The binder covered a patch of a TIGR03067 domain-containing protein from an Omnitrophica bacterium, where largely nonpolar side chains on β-strands lay among loops bearing polar and charged groups. All structures and effects on binding described here came from a structure prediction model, and none was measured in the laboratory.

Target sequence: MNKILLTILLWTPALGSVFADDGPHQRSKAAIAELEIFSGTWEIILVNPEGATQNAKWLSFYEDWTYAAKDENGEKLWEGTFDLDPEATPKNWDHRSNDSAKKNGDVLGIYEIDGSLLRVSCVAGEWKDGEWTGKPRPKDFDPKDSDVSMELKRSESNK

Starting sequence of the helical, 63-residue minibinder: SAIEEFRAMAKDYLKNQKKMTLEERKASKAFLRDFIEENDLNLPKDMDESVLALYYHLRIFGG

Backbone model:
């Protein structure tokens, strides 16, 4: 239970209004600190299955928890939001394009940063009645348990 | 089957995408994504790699 929500539950359906007062649980102090490392532009080096990212060359992650995929000319191909849970093992990276979010779509994944290298593994699905409809979040980077995996390299040239 | 229909449409899209305008590609991808949703489509892992790549692109990134 939560100490700050007890009064809210007794008197208001808005849970003390309106705001994600506690914030999303993915935005703990650990997640905010991790965002400083995770944010920036990453060059897509390898994708499995090949072609799953189509013309995207770069993924840019911003401090407001939004991201954009960009082509080789820096033009945005799609945009969305993401969440991090660096306290999970492996660390979690979830994301959804704005188009997918409109249809309750989501992508559940894991990530590992090693210096300038980022690897990810993920599964796609939808939330229906609060239940996840896709395959379970990958437990490791073995491709057999993922829908898409990627390796990326940090870039300084495209923000 | 819906799987075979998607495979055929996906292969046709991939063959012809270079001849399409941006708007034509967006419309085709939207149709394919709607087909995936309408049929709750799940592809086998031994499907053609390019078809799987397009399928996951549509599901993960929205087209």
């Amino acid at each position: 239970m939560n100490k700050i929500l007890l009064t809210i539950l007794l008197w208001t359906p808005a849970l003390g209004s309106v705001f994600a007062d506690d914030g999303p649980h993915q935005r703990s102090k650990a997640a905010i600190a991790e965002l400083e490392i995770f944010s920036g532009t990453w060059e897509i080096i390898l994708v499995n299955p090949e072609g799953a990212t189509q013309n995207a060359k770069w993924l840019s992650f911003y401090e407001d928890w939004t991201y954009a995929a960009k082509d080789e000319n820096g033009e945005k191909l799609w945009e969305g939001t993401f969440d991090l849970d660096p306290e999970a093992t492996p660390k979690n990276w979830d994301h959804r394009s704005n188009d997918s979010a409109k249809k309750n779509g989501d992508v559940l994944g894991i990530y590992e940063i090693d210096g300038s290298l980022l690897r990810v593994s993920c599964v796609a699905g939808e939330w229906k009645d609060g239940e996840w409809t896709g395959k379970p979040r990958p437990k490791d980077f073995d491709p057999k348990d993922s829908d898409v995996s990627m390796e990326l390299k940090r870039s300084e040239s495209n923000k | 089957s819906a799987i075979e229909e998607f495979r055929a449409m996906a292969k046709d899209y991939l063959k012809n995408q270079k001849k399409m305008t941006l708007e034509e590609r967006k419309a085709s991808k939207a149709f394919l994504r709607d087909f995936i949703e309408e049929n709750d489509l799940n592809l086998p892992k031994d499907m053609d790699e390019s078809v799987l790549a397009l399928y996951y692109h549509l599901r993960i990134f929205g087209g």

Initially, binder helix 3 ran from the target's P49–Q54 loop across W78, V107 and V148, while D34 and E37 in binder helix 2 formed salt bridges with target K103. Each step was compared with the parent sequence, meaning the best design up to that point.

Step 1 changed A to F at position 53 in helix 3, where the alanine had rested against target P49, G51 and A52. The variant was far less likely to bind, by the model, and was discarded. No reliable pose emerged, probably because a phenyl ring could not fit so close to the target loop.

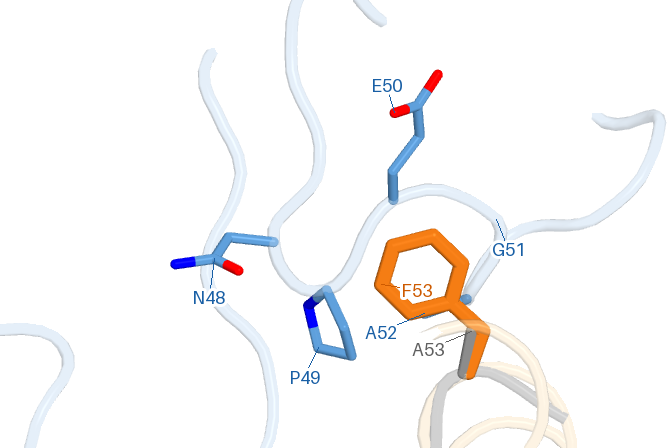
A to F at position 53, laid onto the parent pose beside target N48–A52, with the old side chain gray, the new one orange and target residues blue. Here and below, any dashes link polar atoms that lie close in one sampled model; the description keeps to bonds found in a majority of the models.

Step 2 combined E to R at position 37 with F to R at position 61. The glutamate had paired with target K103, and the phenylalanine, in helix 3, had contacted target T53 and W78, its backbone hydrogen-bonding to S97. The pair was predicted to be deleterious and was dropped. The model could not place the binder with confidence. Reversing a salt-bridging charge or putting a charge against W78 could each have been responsible.

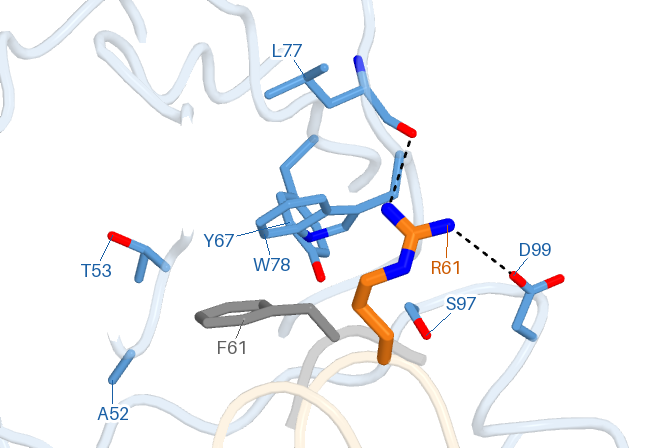
F to R at position 61, with target T53, W78, S97 and D99.

Step 3 changed A to M at position 53, the residue facing target P49, G51 and A52. A large loss was predicted, and alanine stayed. The pose was again uncertain, suggesting that even a flexible side chain of this size lacked room.

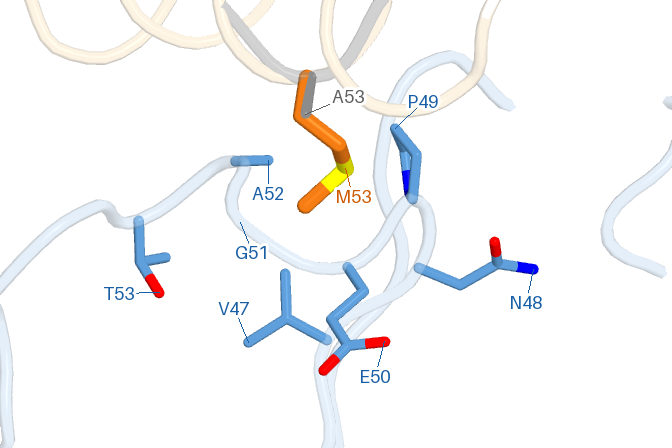
A to M at position 53, laid onto the parent pose beside target V47–T53.

Step 4 changed A to G at position 53, removing the methyl group that met the same loop. This edit was expected to enhance affinity and entered the parent sequence. Glycine only grazed target P49–A52, while binder L52 came to lie against target P49. Although glycine usually costs helix stability, here it probably let the helix settle against the loop, consistent with the results for larger residues.

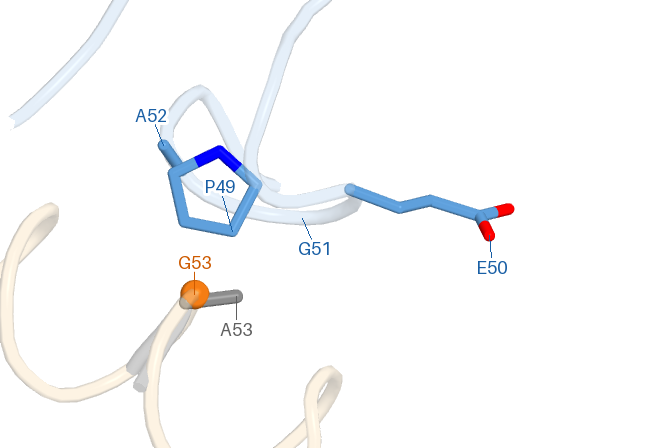
A to G at position 53, with target P49, E50, G51 and A52.

Step 5 changed Y to A at position 56 in helix 3, where the tyrosine had touched target P49, D147 and V148. The result was a large predicted gain, and the edit was carried forward. Alanine retained only P49, but binder R59 formed a salt bridge with target D147, binder L54 reached target Q54, and binder I60 reached target C122. Binder K45 no longer sat near the like-charged target K135, while binder E49 and L52 lost contacts with the target loop. Removing tyrosine apparently allowed the helix to reseat and made D147 available to the arginine.

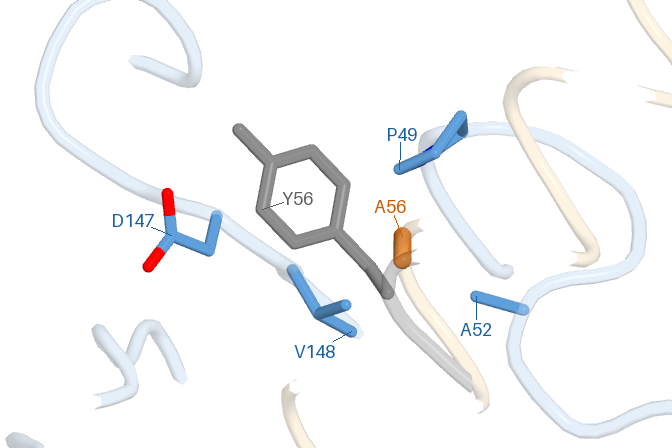
Y to A at position 56, with target P49, A52, D147 and V148.

Step 6 paired I to K at position 60 with G to V at position 63. The isoleucine, in helix 3, had lain against target V107, C122, V123, A124, D147 and V148, while the terminal glycine had brushed target W78. Affinity was expected to fall sharply, and neither edit was kept. The binder adopted a different pose, with K60 making no consistent contact and V63 lying on target W127. A charge in the mostly nonpolar site was a plausible cause, though it was not tested alone.

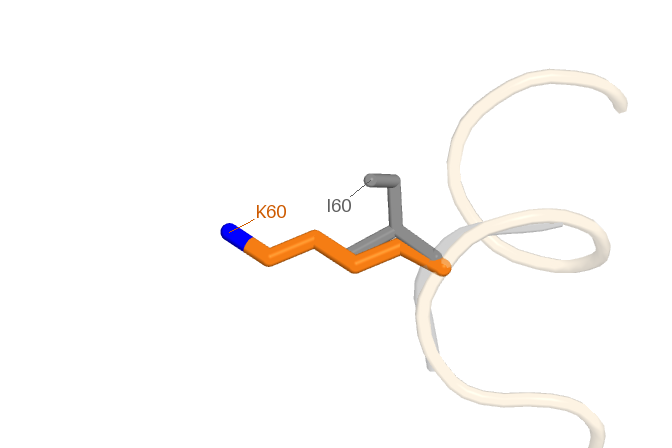
I to K at position 60, with the old binder laid onto the new pose and no target residue near enough to be drawn.

Step 7 made F to K at position 31 and I to V at position 60. The phenylalanine, in helix 2, had no stable target contact, whereas the isoleucine occupied the site around target V107 and V148. Together the edits were predicted to be beneficial, and both joined the parent sequence. K31 also stayed off the target, and V60 kept V107 and V148. Binder F61 gained target V148, and binder K26 formed a hydrogen bond to the backbone of target L77. Valine may have allowed a closer fit, or lysine may have better suited helix 2; their contributions could not be separated.

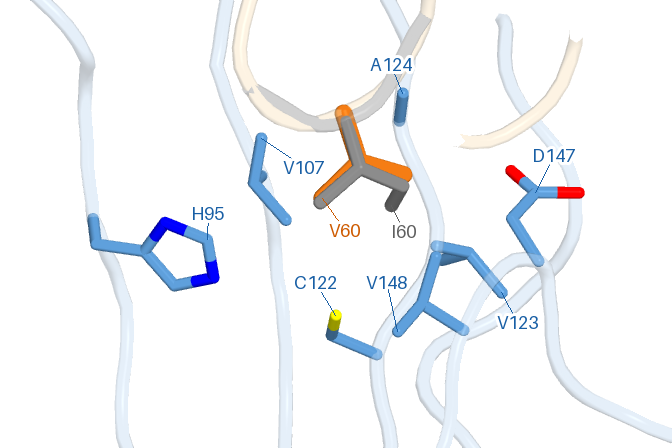
I to V at position 60, with target V107, C122, A124 and V148.

Step 8 changed A to F at position 56, where alanine touched target P49. The edit was predicted to be neutral and was not adopted. The ring contacted P49 and D147, and binder E49 regained a hydrogen bond to the backbone of target E50. Bulk alone therefore seemed an insufficient explanation for step 5. The tyrosine hydroxyl may have mattered, or the intervening edits may have eased the fit of a ring.

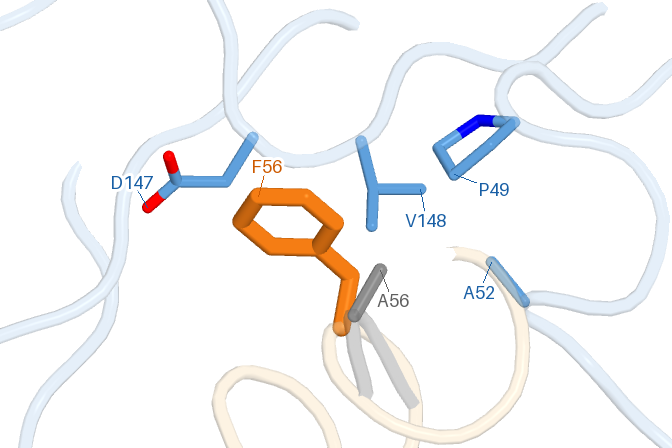
A to F at position 56, with target P49, A52, D147 and V148.

Step 9 changed L to K at position 22 in helix 2, where the leucine had packed against target L77. By the model, this variant was less likely to bind, so leucine remained. Lysine merely skimmed target K76, and binder K26 lost its hydrogen bond to L77. The edit probably traded a useful hydrophobic contact for a positive charge near another lysine.

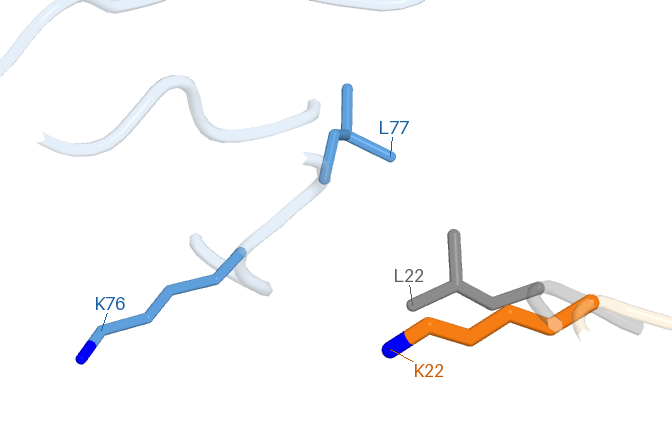
L to K at position 22, with target K76 and L77.

Step 10 changed V to F at position 60, which sat against target V107 and V148. The edit was predicted to be strongly deleterious and was rejected. The ring additionally reached target A124 and D147, but binder R59 lost its salt bridge to D147, and the hydrogen bonds from binder K26 to target L77 and binder F61 to target S97 disappeared. An oversized side chain had probably displaced its neighbors, despite touching more of the target itself.

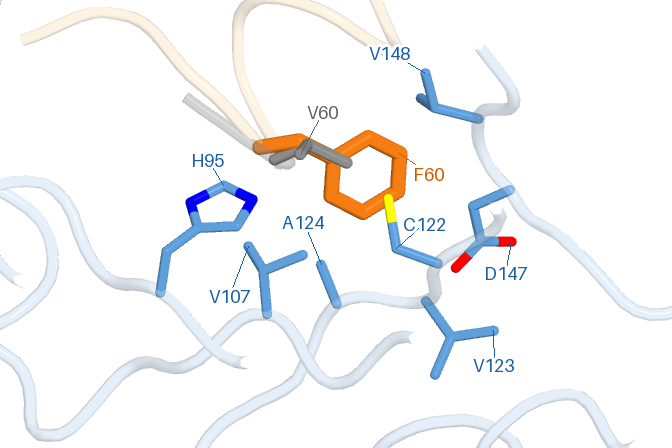
V to F at position 60, with target V107, A124, D147 and V148.

Step 11 combined F to A at position 61 with G to Y at position 63. The phenylalanine had nestled among target T53, W78, H95, V148 and M150, with its backbone bonded to S97, and the glycine had only slight contact with target D99. A loss was predicted, leaving the parent sequence unchanged. Alanine retained only W78, tyrosine lightly touched target L77, W78 and D99, and the binder K26 hydrogen bond was lost. Emptying the aromatic site was the likelier cause, although neither edit was isolated.

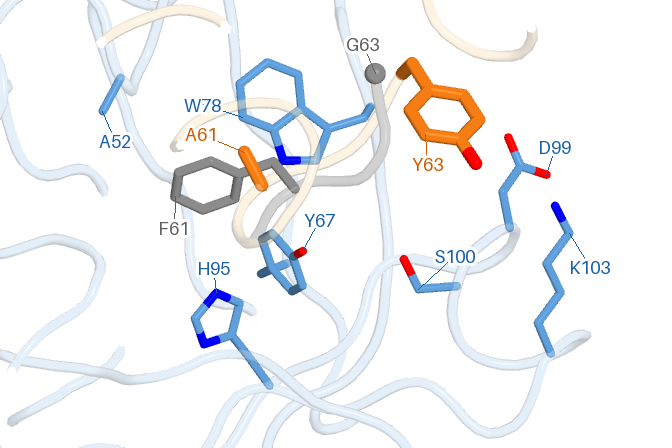
F to A at position 61 and G to Y at position 63, with target W78, H95 and D99.

Step 12 introduced A to P at position 56 and G to D at position 63, at residues that had contacted target P49 and, faintly, D99, respectively. The variant was much less likely to bind, by the model, and was set aside. It yielded no dependable pose. Proline could have distorted helix 3, and aspartate could have been repelled by target D99.

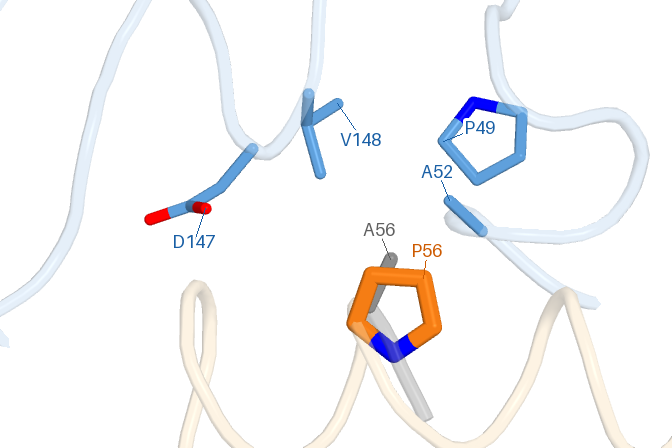
A to P at position 56, with target P49, A52, D147 and V148.

Step 13 changed R to H at position 25 in helix 2, where the arginine had only brushed target N55 and L77. This was expected to reduce affinity, and arginine was retained. Histidine made no lasting contact and the binder K26 hydrogen bond vanished, although binder Q17 bonded to target Q54 and binder V60 reached target D147. These mixed changes did not clearly explain the result.

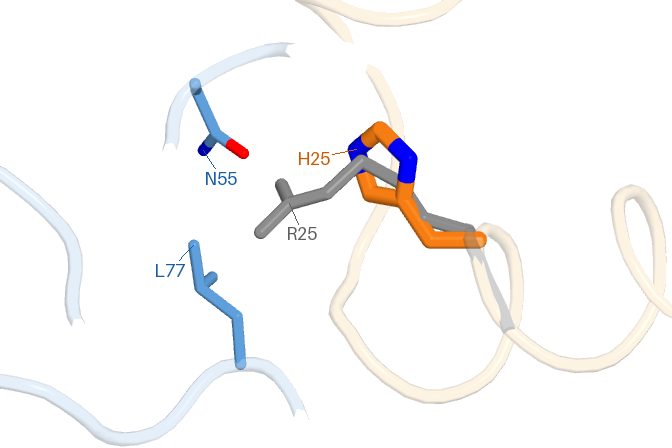
R to H at position 25, with target N55 and L77.

Step 14 paired R to I at position 59 with F to W at position 61, both in helix 3. The arginine had formed a hydrogen bond to the backbone of target A124 and a salt bridge with D147, while the phenylalanine filled the site beside target W78. The model predicted little change, and the parent sequence stood. Isoleucine simply rested on D147. Tryptophan preserved most of the phenylalanine's contacts, reached target A52 and hydrogen-bonded to H95. A gain at one position may have offset a loss at the other, or both edits may have been tolerated.

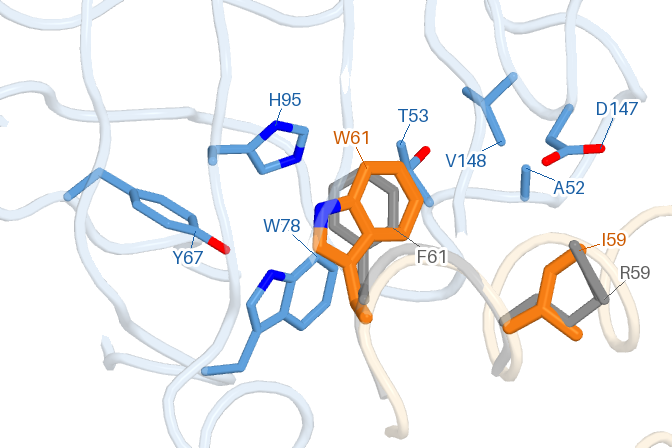
F to W at position 61 and R to I at position 59, with target W78, H95, D147 and V148.

Step 15 made E to W at position 37 and V to S at position 60. By then the glutamate only grazed target K102, while the valine contacted target V107 and V148. The combination was predicted to be deleterious and was not kept. Tryptophan lay on target K103 and hydrogen-bonded to E126, and binder R33 paired with target D99. Serine, however, made only glancing contacts, and the binder K26 hydrogen bond was lost. A small polar residue probably left the hydrophobic site underfilled.

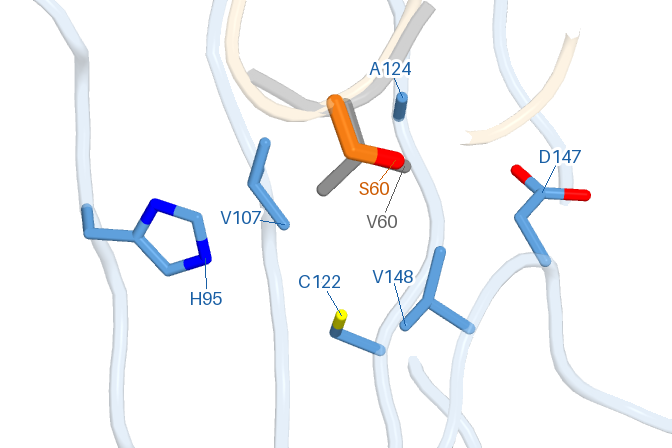
V to S at position 60, with target H95, V107, A124 and V148.

Step 16 changed E to W at position 37 alone, replacing the helix 2 residue at the edge of target K102. Predicted affinity was essentially unchanged, and glutamate stayed. Tryptophan packed against K102 and binder R33 against target A101, while binder F61 lost target V148. This tolerance pointed to serine as the main source of the predicted loss in step 15.

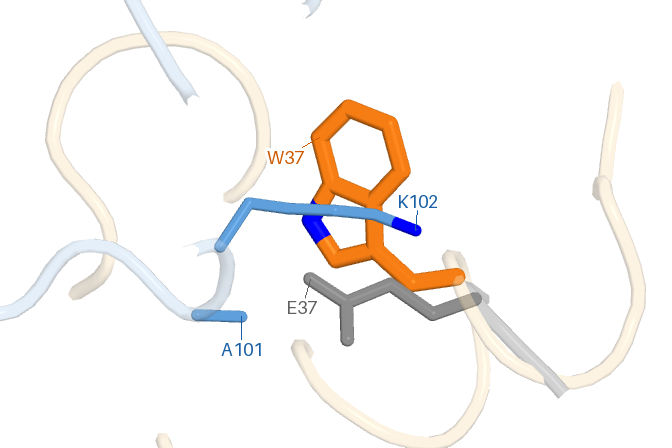
E to W at position 37, with target A101 and K102.

Step 17 changed Q to R at position 17 in helix 1, where the glutamine had hydrogen-bonded to target N55. Neither a gain nor a loss was predicted, and the edit was not carried forward. Arginine made a hydrogen bond to the same residue, suggesting that either long polar side chain could serve.

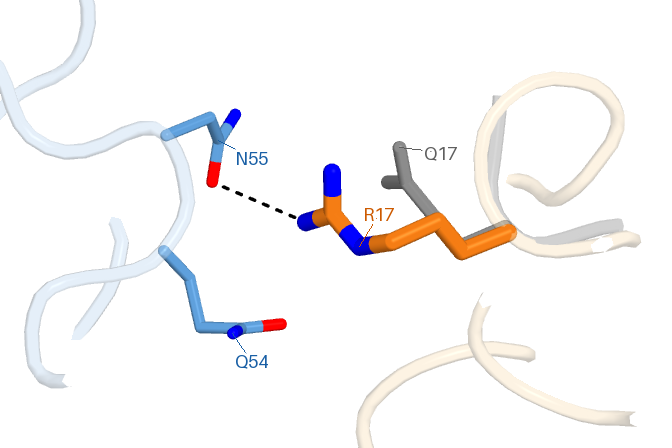
Q to R at position 17, with target Q54 and N55.

Step 18 combined G to F at position 53 with F to H at position 61. The glycine had lain lightly along target P49–A52, and the phenylalanine had occupied the site lined by target W78, H95 and M150. The pair was expected to reduce affinity greatly and was discarded. The model found no convincing pose. Given step 1, phenylalanine at position 53 could have sufficed, so the effect of histidine remained unknown.

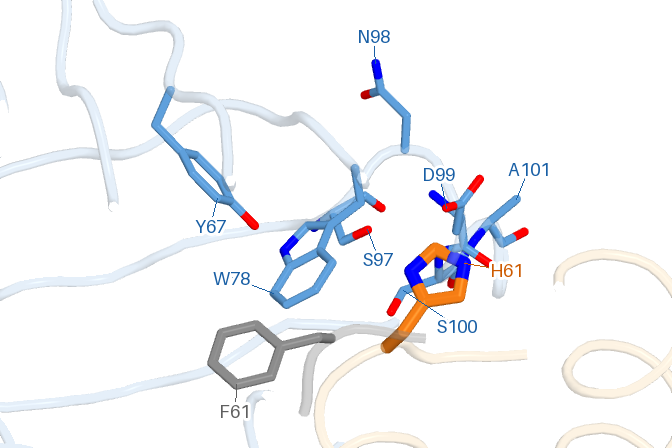
F to H at position 61, laid onto the parent pose near target Y67, W78 and S97.

The best design overall came from step 7 and carried K31, G53, A56 and V60. By the model, it was far more likely to bind than the starting design, and its interface was predicted with confidence.

Final sequence: SAIEEFRAMAKDYLKNQKKMTLEERKASKAKLRDFIEENDLNLPKDMDESVLGLYAHLRVFGG

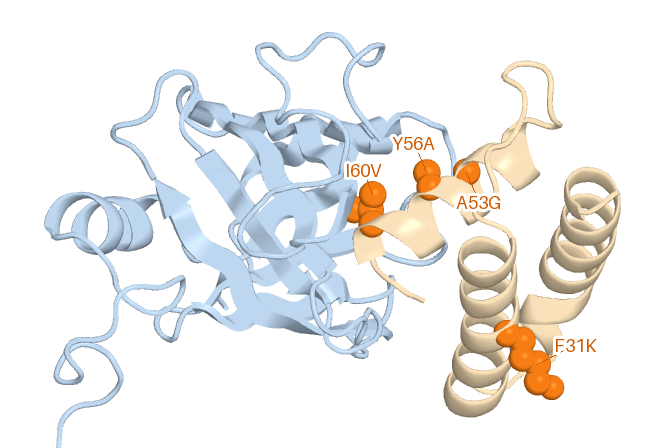
The whole final complex, with the target pale blue, the binder pale orange and side chains that differ from the start as orange spheres.

The predictions favored a closely seated binder helix 3. Position 53 did best as glycine against the target's P49–A52 loop. Position 56 suited alanine over target P49 and tolerated phenylalanine, whereas tyrosine fared much worse. Position 60 called for a compact, branched hydrophobic residue on target V107 and V148, and position 61 appeared to need a large aromatic one among target W78, H95 and M150. Binder H57, never edited, bonded to the backbone of target A52 and packed against Q54 and W78. Binder R59 paired with target D147, though it was not shown to be essential.

Outside that helix, the predictions favored leucine at position 22 against target L77 and arginine at position 25. Binder K26 bonded to the L77 backbone and paired with target D99, and the loss of that backbone bond accompanied several predicted losses. Positions 17 and 37 accepted the alternatives tested alone. The features to avoid, by the model, were bulk at position 53, an aromatic or polar residue at position 60 and lysine at position 22, and, on the weaker evidence of paired edits, proline at position 56 and a small or charged residue at position 61.